Substitutions in an antibody Fv against indole-3-glycerol-phosphate synthase

The target was indole-3-glycerol-phosphate synthase from an unclassified Sulfurospirillum, possibly a single domain of the protein. The site was largely helical, with K63 and E64 beside a hydrophobic surface formed by I62, I66, F67, I89 and Y93.

Target sequence: MIILGHKFFEHEKLYTVSSFEQIKNTPTNSTLLLNFQETDILNFIKDLKENSISFALEVQSIKELIFANSFGAKFILIEEFLAIDAQKIANEYLFDSKILVKINSEEEIEKFALLGIDGVVFNEAIC

Starting Fv: VH: QVQLVQSGAEVKKPGASVKVSCKASGYTFTDYFIVWVRQAPGQGLEWMGDLFINLDIIFYSENFKGRVTMTRDTSTSTVYMELSSLRSEDTAVYYCARDSDYSPAILHWGQGTLVTVSS VL: DIQMTQSPSSLSASVGDRVTITCQASQDIYNVLSWYQQKPGKAPKLLIYYASNLADGVPSRFSGSGSGQDYTLTISSLQPEDFATYYCLQEVGTPHTFGQGTKLEIK

The predicted pose of the binder on its target:
């Protein structure tokens, strides 16, 4: 199980960007976090892939989840209400993307681990 | 330009099947969902299902209880919707459509196919 | 299943009027809501997506607002060509559900 942003673990951080210009302000080899509904998102993703830059996408629907995997997102960040259906689809169709549920408390780690979710992310991992 | 061209109107008897085709052009066929929506005369819009072409991911409305089958032929950029065990209440206009540029919204609609089920 | 309830079911208004149509979801749909216009004998036309984004080629008199469970389509100055039936659609999860429609008649 992947756990991002736990305050007692060294972990990967996700750096929010909305344009290629903002990448200069992120650590080398960091994973970028994108809003899937940003203007020109497809061209931005193409540029990231051409430069071998890892990215995560935050989604609010099953259709967006499927698009995010098709575009090669490393992580797909979702709210809890999608967790069961998102992971079921990811498993059935053998997604390379990992499903991360946004959580607020340590008690939720066990909950999503028992549900077989790929991972969880605390807000502390989102920069 | 994105176009979705559907097969022509059909008249069927109860218990028969109908297969409606939808030929897509003007975009990368495999990168999008195709959505099927129907509308009975004087009624609202009813979602029937979605098909993501690349991975053949399909979601069906439970209202059809396995009577609907959605398929695709990537060599001809065509999707098909087959509805079996037809009833008089299946009389409707059937639309295929494509999502808006990766947003959850339906932007490009076919012209519709009237299917009439009568004895 | 997420129920979508539109209000009103029908409405008559004059050219130039401000018109509002509402959709209420049975649960939070996280702004994953679109609005459609349909004229008789025609396929629906997308107006608004993601609750508030105006689709390309749609006149600026149309706007969408709302969050959570409550969403509104507004026509700021009604035109004769706005005679149609309007539908909302949620696509946050399956089944995707339309509102029952609002028929707008222009005096």
């Amino acid at each position: 199980m992947i756990i991002l942003g736990h305050k007692f673990f060294e972990h990967e951080k996700l750096y929010t960007v909305s344009s290629f210009e903002q990448i200069k302000n992120t650590p080398t080899n960091s994973t970028l976090l994108l809003n899937f509904q940003e203007t020109d998102i497809l061209n931005f993703i193409k540029d990231l892939k051409e430069n071998s830059i890892s990215f995560a996408l935050e989604v609010q629907s099953i259709k967006e989840l499927i698009f995010a995997n098709s575009f090669g997102a490393k992580f797909i960040l979702i709210e809890e209400f999608l967790a069961i259906d998102a992971q079921k689809i990811a498993n059935e169709y053998l997604f390379d993307s990992k499903i991360l549920v946004k959580i607020n408390s340590e008690e939720e780690i066990e909950k999503f681990a028992l549900l077989g979710i790929d991972g969880v992310v605390f807000n502390e991992a989102i920069c | 330009q994105v176009q979705l061209v559907q097969s022509g109107a059909e008249v069927k008897k109860p218990g028969a099947s109908v297969k409606v085709s939808c030929k897509a052009s003007g975009y990368t066929f495999t990168d999008y969902f195709i959505v099927w929506v129907r509308q009975a005369p004087g009624q609202g819009l009813e979602w029937m299902g979605d098909l993501f072409i690349n991975l053949d991911i399909i979601f069906y409305s439970e209202n059809f209880k396995g009577r609907v089958t959605m398929t695709r032929d990537t060599s001809t950029s065509t999707v098909y919707m087959e509805l079996s065990s037809l009833r008089s209440e299946d009389t409707a206009v059937y639309y295929c459509a494509r999502d808006s540029d990766y947003s959850p919204a339906i932007l490009h609609w076919g012209q519709g196919t009237l299917v009439t089920v009568s004895s | 299943d997420i129920q979508m309830t539109q209000s009103p079911s029908s409405l008559s208004a004059s050219v130039g009027d401000r018109v509002t149509i509402t959709c209420q979801a049975s649960q939070d749909i996280y702004n994953v809501l679109s609005w459609y216009q349909q004229k008789p004998g025609k396929a629906p036309k997308l107006l608004i997506y993601y609750a508030s984004n105006l689709a390309d080629g749609v006149p600026s008199r149309f706007s969408g607002s709302g969050s959570g469970q409550d969403y509104t389509l507004t026509i700021s100055s009604l035109q004769p060509e706005d005679f149609a039936t309007y539908y909302c659609l949620q696509e946050v999860g399956t089944p995707h559900t339309f509102g029952q429609g609002t028929k707008l008649e222009i005096k």

Residues were numbered sequentially along each chain, not by an antibody scheme. All structures and changes in binding were computed, and none was checked by experiment. Each variant was made from, and compared with, the best design so far, called the baseline.

1. Heavy-chain F33V with light-chain V92L was predicted to be very harmful. In the baseline, heavy-chain F33 in CDR-H1 lay against target K63, I66 and F67, and light-chain V92 in CDR-L3 met target F81. The variant could not be placed reliably on the target, so its contacts were unknown. Valine may have been too short to replace the ring, but the two effects could not be separated.

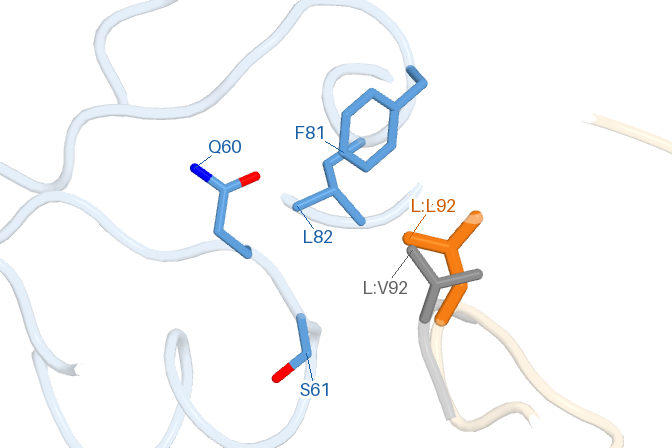
Light-chain V92L near target Q60, S61, F81 and L82, with the old side chain gray, the new one orange and target residues blue. Dashes in these pictures mark polar contacts in a single prediction; the text follows the consensus of the predictions, so the two can differ.

2. Combining heavy-chain F33S and light-chain Y50S was expected to reduce affinity sharply. Neither serine kept a stable contact, whereas the CDR-L2 tyrosine had rested on target Q37 and E64 and hydrogen-bonded to E64. Heavy-chain D50 and light-chain H96 also stopped packing against target K63, although heavy-chain F52 now reached it. Removing two rings probably left too little surface buried.

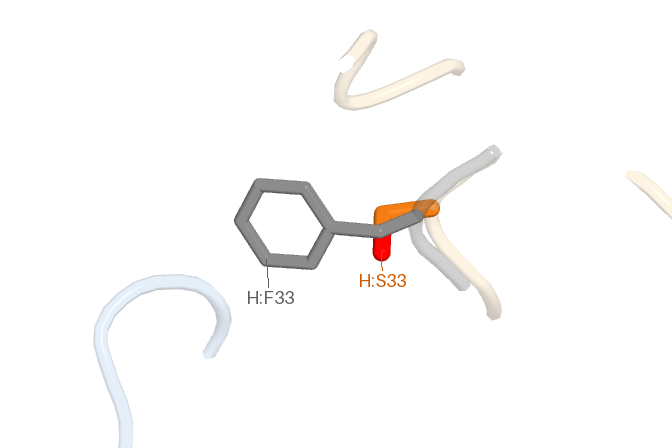
Heavy-chain F33S, with the old binder overlaid on the new pose and no target residue close enough to draw.

3. Light-chain Y30R was predicted to be harmless, with no clear gain. Like the tyrosine, the CDR-L1 arginine lay against target F81, and it added a salt bridge to target E79. The cost of taking the charges out of water may have offset their attraction. The substitution was not kept.

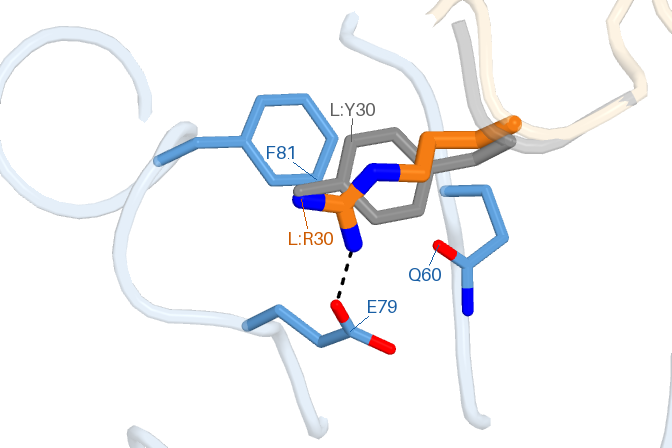
Light-chain Y30R with target Q60, E79 and F81.

4. The variant with heavy-chain D50P and P104V was expected to be a much weaker binder. Proline in CDR-H2 gave up the aspartate's salt bridge and packing with target K63. The Fv took a different pose, in which position 104 of CDR-H3 left target E64 for I3 and F9. The lost charge or the altered backbone preferences could have disrupted the original fit.

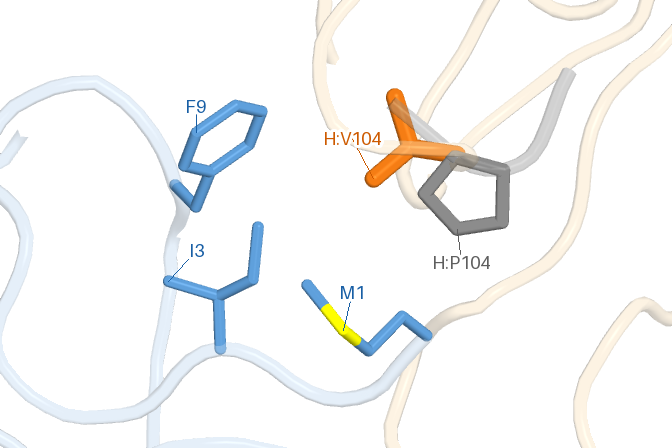
Heavy-chain P104V with target M1, I3 and F9, the old binder overlaid on the new pose.

5. Heavy-chain F33E alone was predicted to bind far worse. The pose changed, and the glutamate held no lasting contact, even with the positively charged target K63. This suggested that the position needed nonpolar surface to cover target I66, F67 and the hydrocarbon stem of K63, which a carboxylate could not supply.

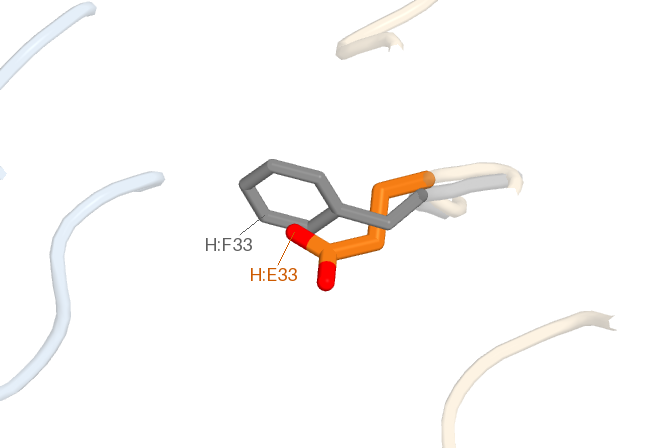
Heavy-chain F33E, with the old binder overlaid on the new pose and no target residue within drawing range.

6. A large loss of affinity was predicted for heavy-chain Y102M with light-chain E91Y. The CDR-H3 methionine nestled against target F36, L42 and F71, where tyrosine had only grazed F36 and Q37. In CDR-L3, however, the salt bridge to target K63 became a neutral hydrogen bond with packing, and light-chain H96 lost touch with that lysine. The missing charge plausibly outweighed the added hydrophobic contact.

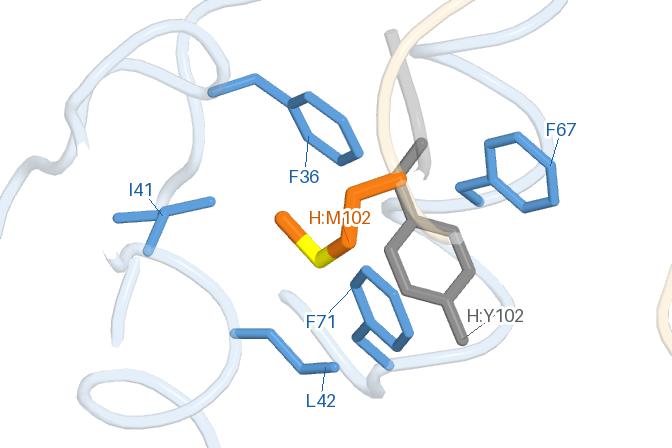
Heavy-chain Y102M among target F36, I41, L42, F67 and F71.

7. Heavy-chain I57Y together with light-chain Y30D was expected to bind much worse. The CDR-H2 tyrosine kept the isoleucine's contacts with target I66 and Y93 and added I89, while the aspartate stayed on target F81 and reached Q60. These contacts did not explain the loss. Crowding by the tyrosine was one possibility, and repulsion between the aspartate and target E79 was another.

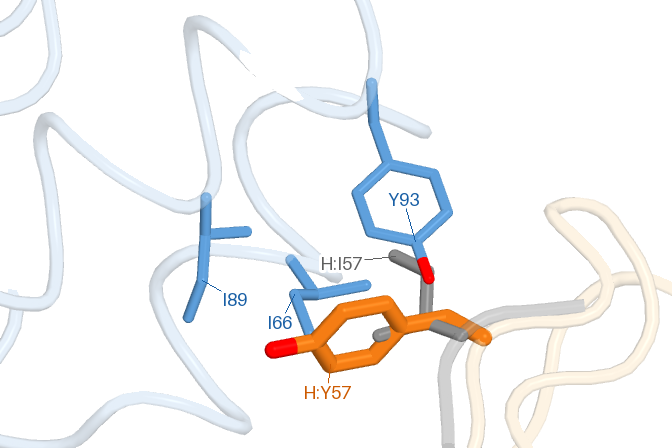
Heavy-chain I57Y with target I66, I89 and Y93.

8. Heavy-chain I106P was predicted to be helpful, and it became the baseline. Neither residue at this CDR-H3 position made steady contact with the target. Elsewhere, backbone hydrogen bonds formed from heavy-chain P104 to target K63 and from light-chain Y30 to target Q37. Heavy-chain D50 and D99 stopped packing on target K63, as did light-chain V32 on target Q60. Proline restricts the backbone, so it may have held the loop in a shape better suited to the site.

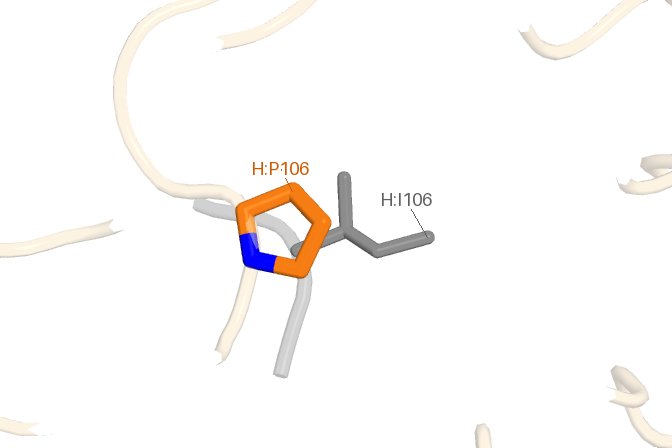
Heavy-chain I106P, with no target residue near enough to be shown.

9. Heavy-chain F52L was expected to reduce affinity. The CDR-H2 phenylalanine had spanned target I66, F67 and S70, but leucine only brushed I66. The backbone hydrogen bond from heavy-chain P104 to target K63 also disappeared. Hydrophobicity alone seemed insufficient here, as this stretch of helix apparently called for a broad, flat ring.

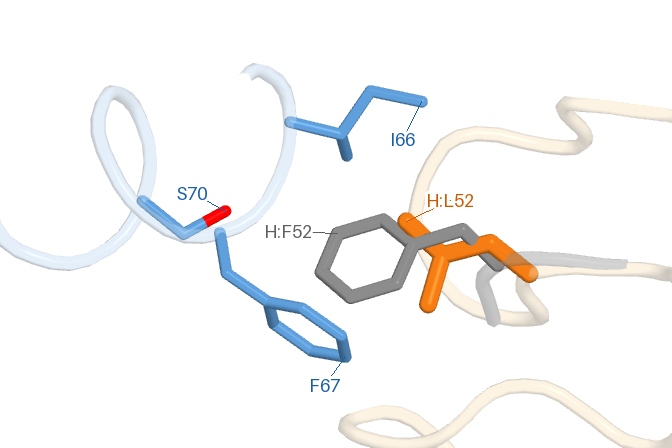
Heavy-chain F52L with target I66, F67 and S70.

10. With heavy-chain L55I, predicted binding was essentially unchanged, and the baseline stood. Leucine had skimmed target N69, Y93 and F95, and isoleucine skimmed only the last two. At this edge of CDR-H2, moving the branch of a loosely engaged side chain seemed to matter little.

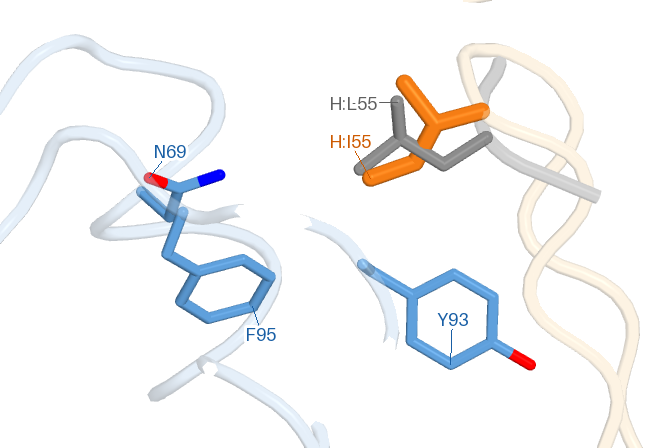
Heavy-chain L55I near target N69, Y93 and F95.

11. Pairing heavy-chain F33W with light-chain Y30I was predicted to be strongly harmful. Tryptophan still covered target K63, I66 and F67. Isoleucine still met target Q60 and F81 but lacked the backbone hydrogen bond to Q37. Packing returned between heavy-chain D50 and target K63, and between light-chain V32 and target Q60. So much contact survived that the size of the loss was unexplained, though the larger indole may have fitted poorly.

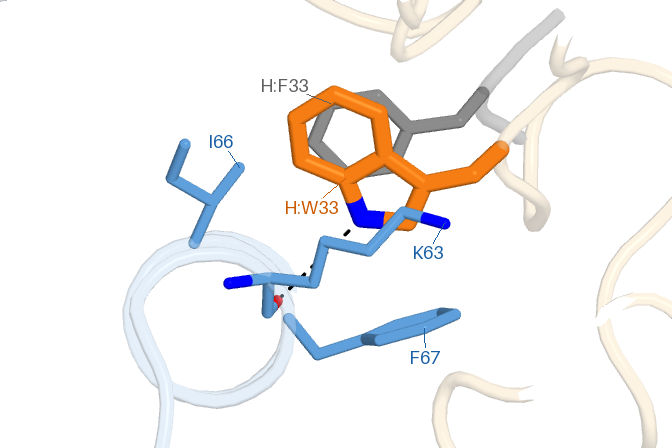
Heavy-chain F33W with target K63, I66 and F67.

12. Heavy-chain Y32V plus F52L was expected to give a weaker binder. Valine lost the CDR-H1 tyrosine's faint contact with target F67, and leucine again only grazed I66. Heavy-chain P104 lost its hydrogen bond to target K63 and its packing on E64, while heavy-chain Y102 gained target L42. F52L alone had fared similarly, so it could have accounted for the decline.

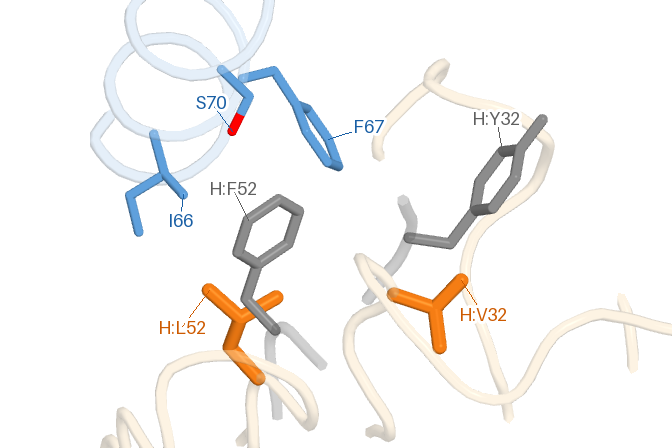
Heavy-chain F52L and Y32V with target I66, F67 and S70.

13. Binding was predicted to be far worse for heavy-chain F33Y with I57L. Leucine preserved the contacts with target I66 and Y93. Tyrosine hydrogen-bonded to target K63 and stayed against K63 and F67, but left I66. Heavy-chain F52 traded target S70 for K63, and heavy-chain P104 came away from target E64. Accommodating the hydroxyl may have shifted the ring and its neighbors.

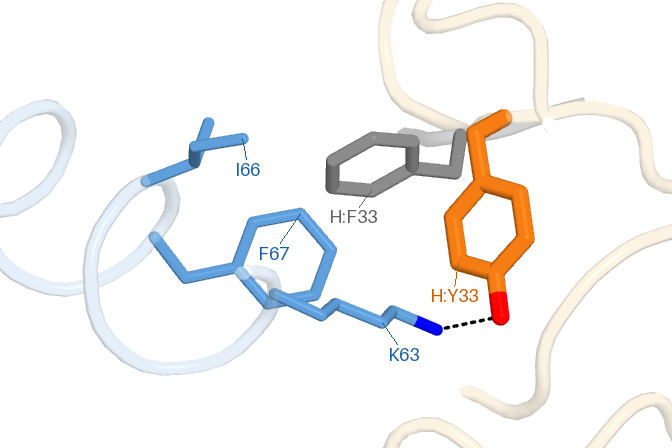
Heavy-chain F33Y with target K63, I66 and F67.

14. Heavy-chain D31G with F33T was predicted to be harmful. Glycine dropped a marginal CDR-H1 contact with target F67, and threonine reached only target K63, leaving I66 and F67. Heavy-chain D99 lost its salt bridge to target K63, heavy-chain F52 again swapped S70 for K63, and heavy-chain P104 left E64. Lost hydrophobic cover was a likely contributor, though it was unclear why this pair suffered less than other variants at position 33.

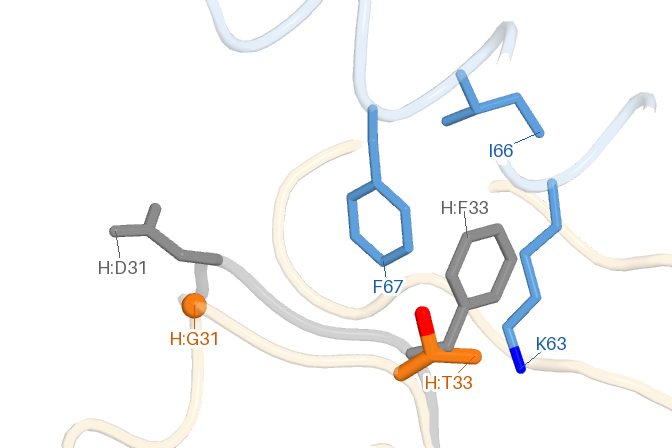
Heavy-chain F33T and D31G with target K63, I66 and F67.

15. Heavy-chain D56N and light-chain N31D together were expected to leave affinity about the same, and neither was retained. Before and after, the CDR-H2 residue only grazed target Y93, and the CDR-L1 residue only grazed target Q37. Both probably remained largely in water, where an amide and a carboxylate can be exchanged cheaply.

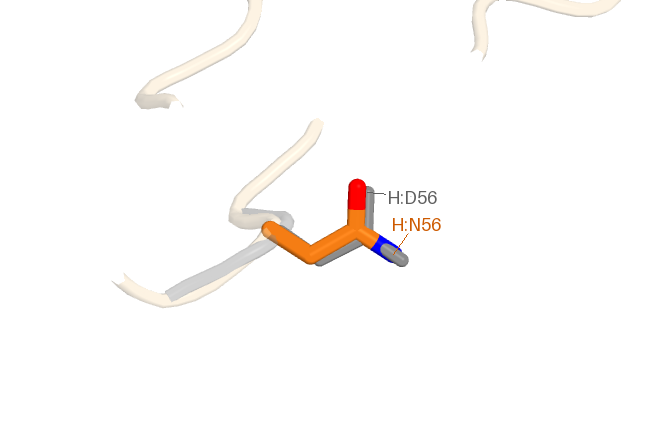
Heavy-chain D56N, with no target residue close enough to draw.

16. Heavy-chain I57L with light-chain Y30F was predicted to be harmless but no better, so the baseline remained. Leucine kept target I66 and Y93. Phenylalanine kept target Q60 and F81 and the backbone hydrogen bond to Q37, suggesting that the tyrosine hydroxyl was dispensable. The tolerance of I57L here pointed to F33Y as the likelier cause of the loss in variant 13.

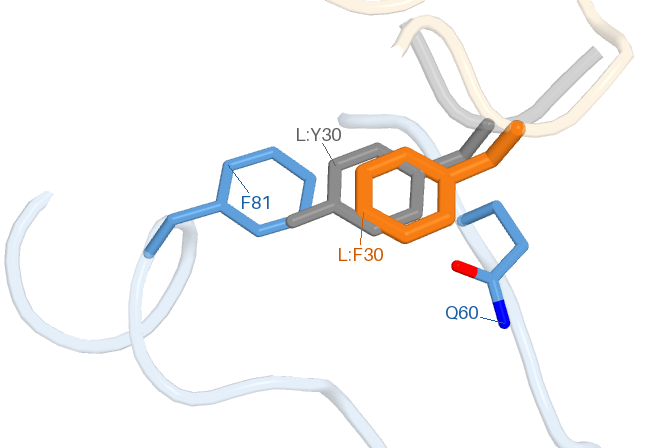
Light-chain Y30F with target Q60 and F81.

17. Heavy-chain D99N with light-chain Y30R was expected to enhance affinity, and both were kept. The CDR-H3 asparagine gave up the salt bridge to target K63 and settled against F67. Arginine retained the tyrosine's contacts and added a hydrogen bond to target Q60 and a salt bridge to E79. Heavy-chain D50 packed on target K63 again, and heavy-chain P104 gained target F36 and F67. With two other carboxylates serving the lysine, a third may have been costly to bury. Y30R had been neutral on the earlier baseline, however, and D99N was never tried alone, so neither could take sole credit.

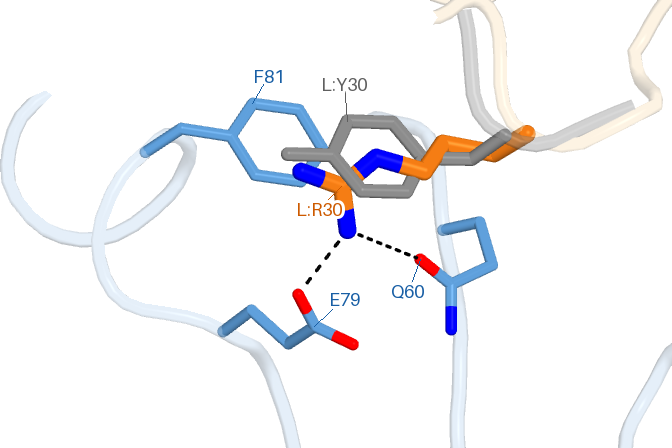
Light-chain Y30R with target Q60, E79 and F81.

The best design carried heavy-chain D99N and I106P and light-chain Y30R. It was predicted to bind far better than the starting Fv, with a confidently modelled interface that also included a hydrogen bond from heavy-chain D31 to target S70.

Final Fv: VH: QVQLVQSGAEVKKPGASVKVSCKASGYTFTDYFIVWVRQAPGQGLEWMGDLFINLDIIFYSENFKGRVTMTRDTSTSTVYMELSSLRSEDTAVYYCARNSDYSPAPLHWGQGTLVTVSS VL: DIQMTQSPSSLSASVGDRVTITCQASQDIRNVLSWYQQKPGKAPKLLIYYASNLADGVPSRFSGSGSGQDYTLTISSLQPEDFATYYCLQEVGTPHTFGQGTKLEIK

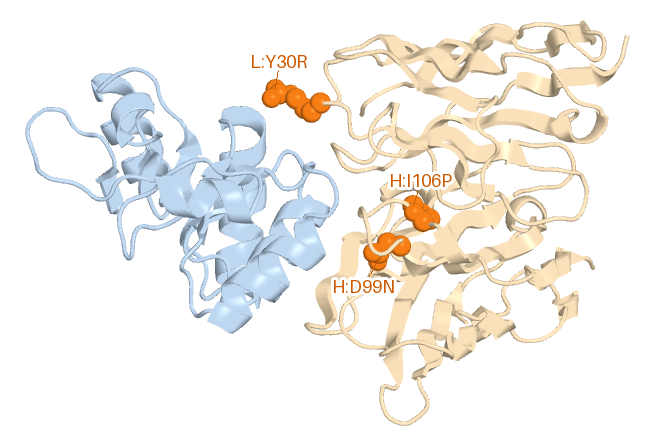
The whole final complex, with the target pale blue, the binder pale orange and side chains that differ from the start as orange spheres.

Overall, the predictions favored phenylalanine at heavy-chain 33 and 52, covering target I66 and F67. Every variant that replaced either ring fared worse, although most carried a second substitution. Heavy-chain F59, never varied, and an aliphatic residue at heavy-chain 57 extended this cover across target I62, I89 and Y93.

Target K63 was best served by the carboxylates of heavy-chain D50 and light-chain E91, with a neutral amide at heavy-chain 99 and prolines at 104 and 106. The favored light chain also offered Y50 to target E64, V92 to target F81, and an arginine at 30 able to reach target Q60, E79 and F81.

The predictions argued against small, charged, hydroxylated or larger replacements at heavy-chain 33 and against leucine at heavy-chain 52. Less certainly, because these changes came in pairs, they disfavored removing heavy-chain D50 or light-chain E91, or putting an acid at light-chain 30. Conservative swaps at the rim changed little, and added contacts alone did not ensure better predicted binding.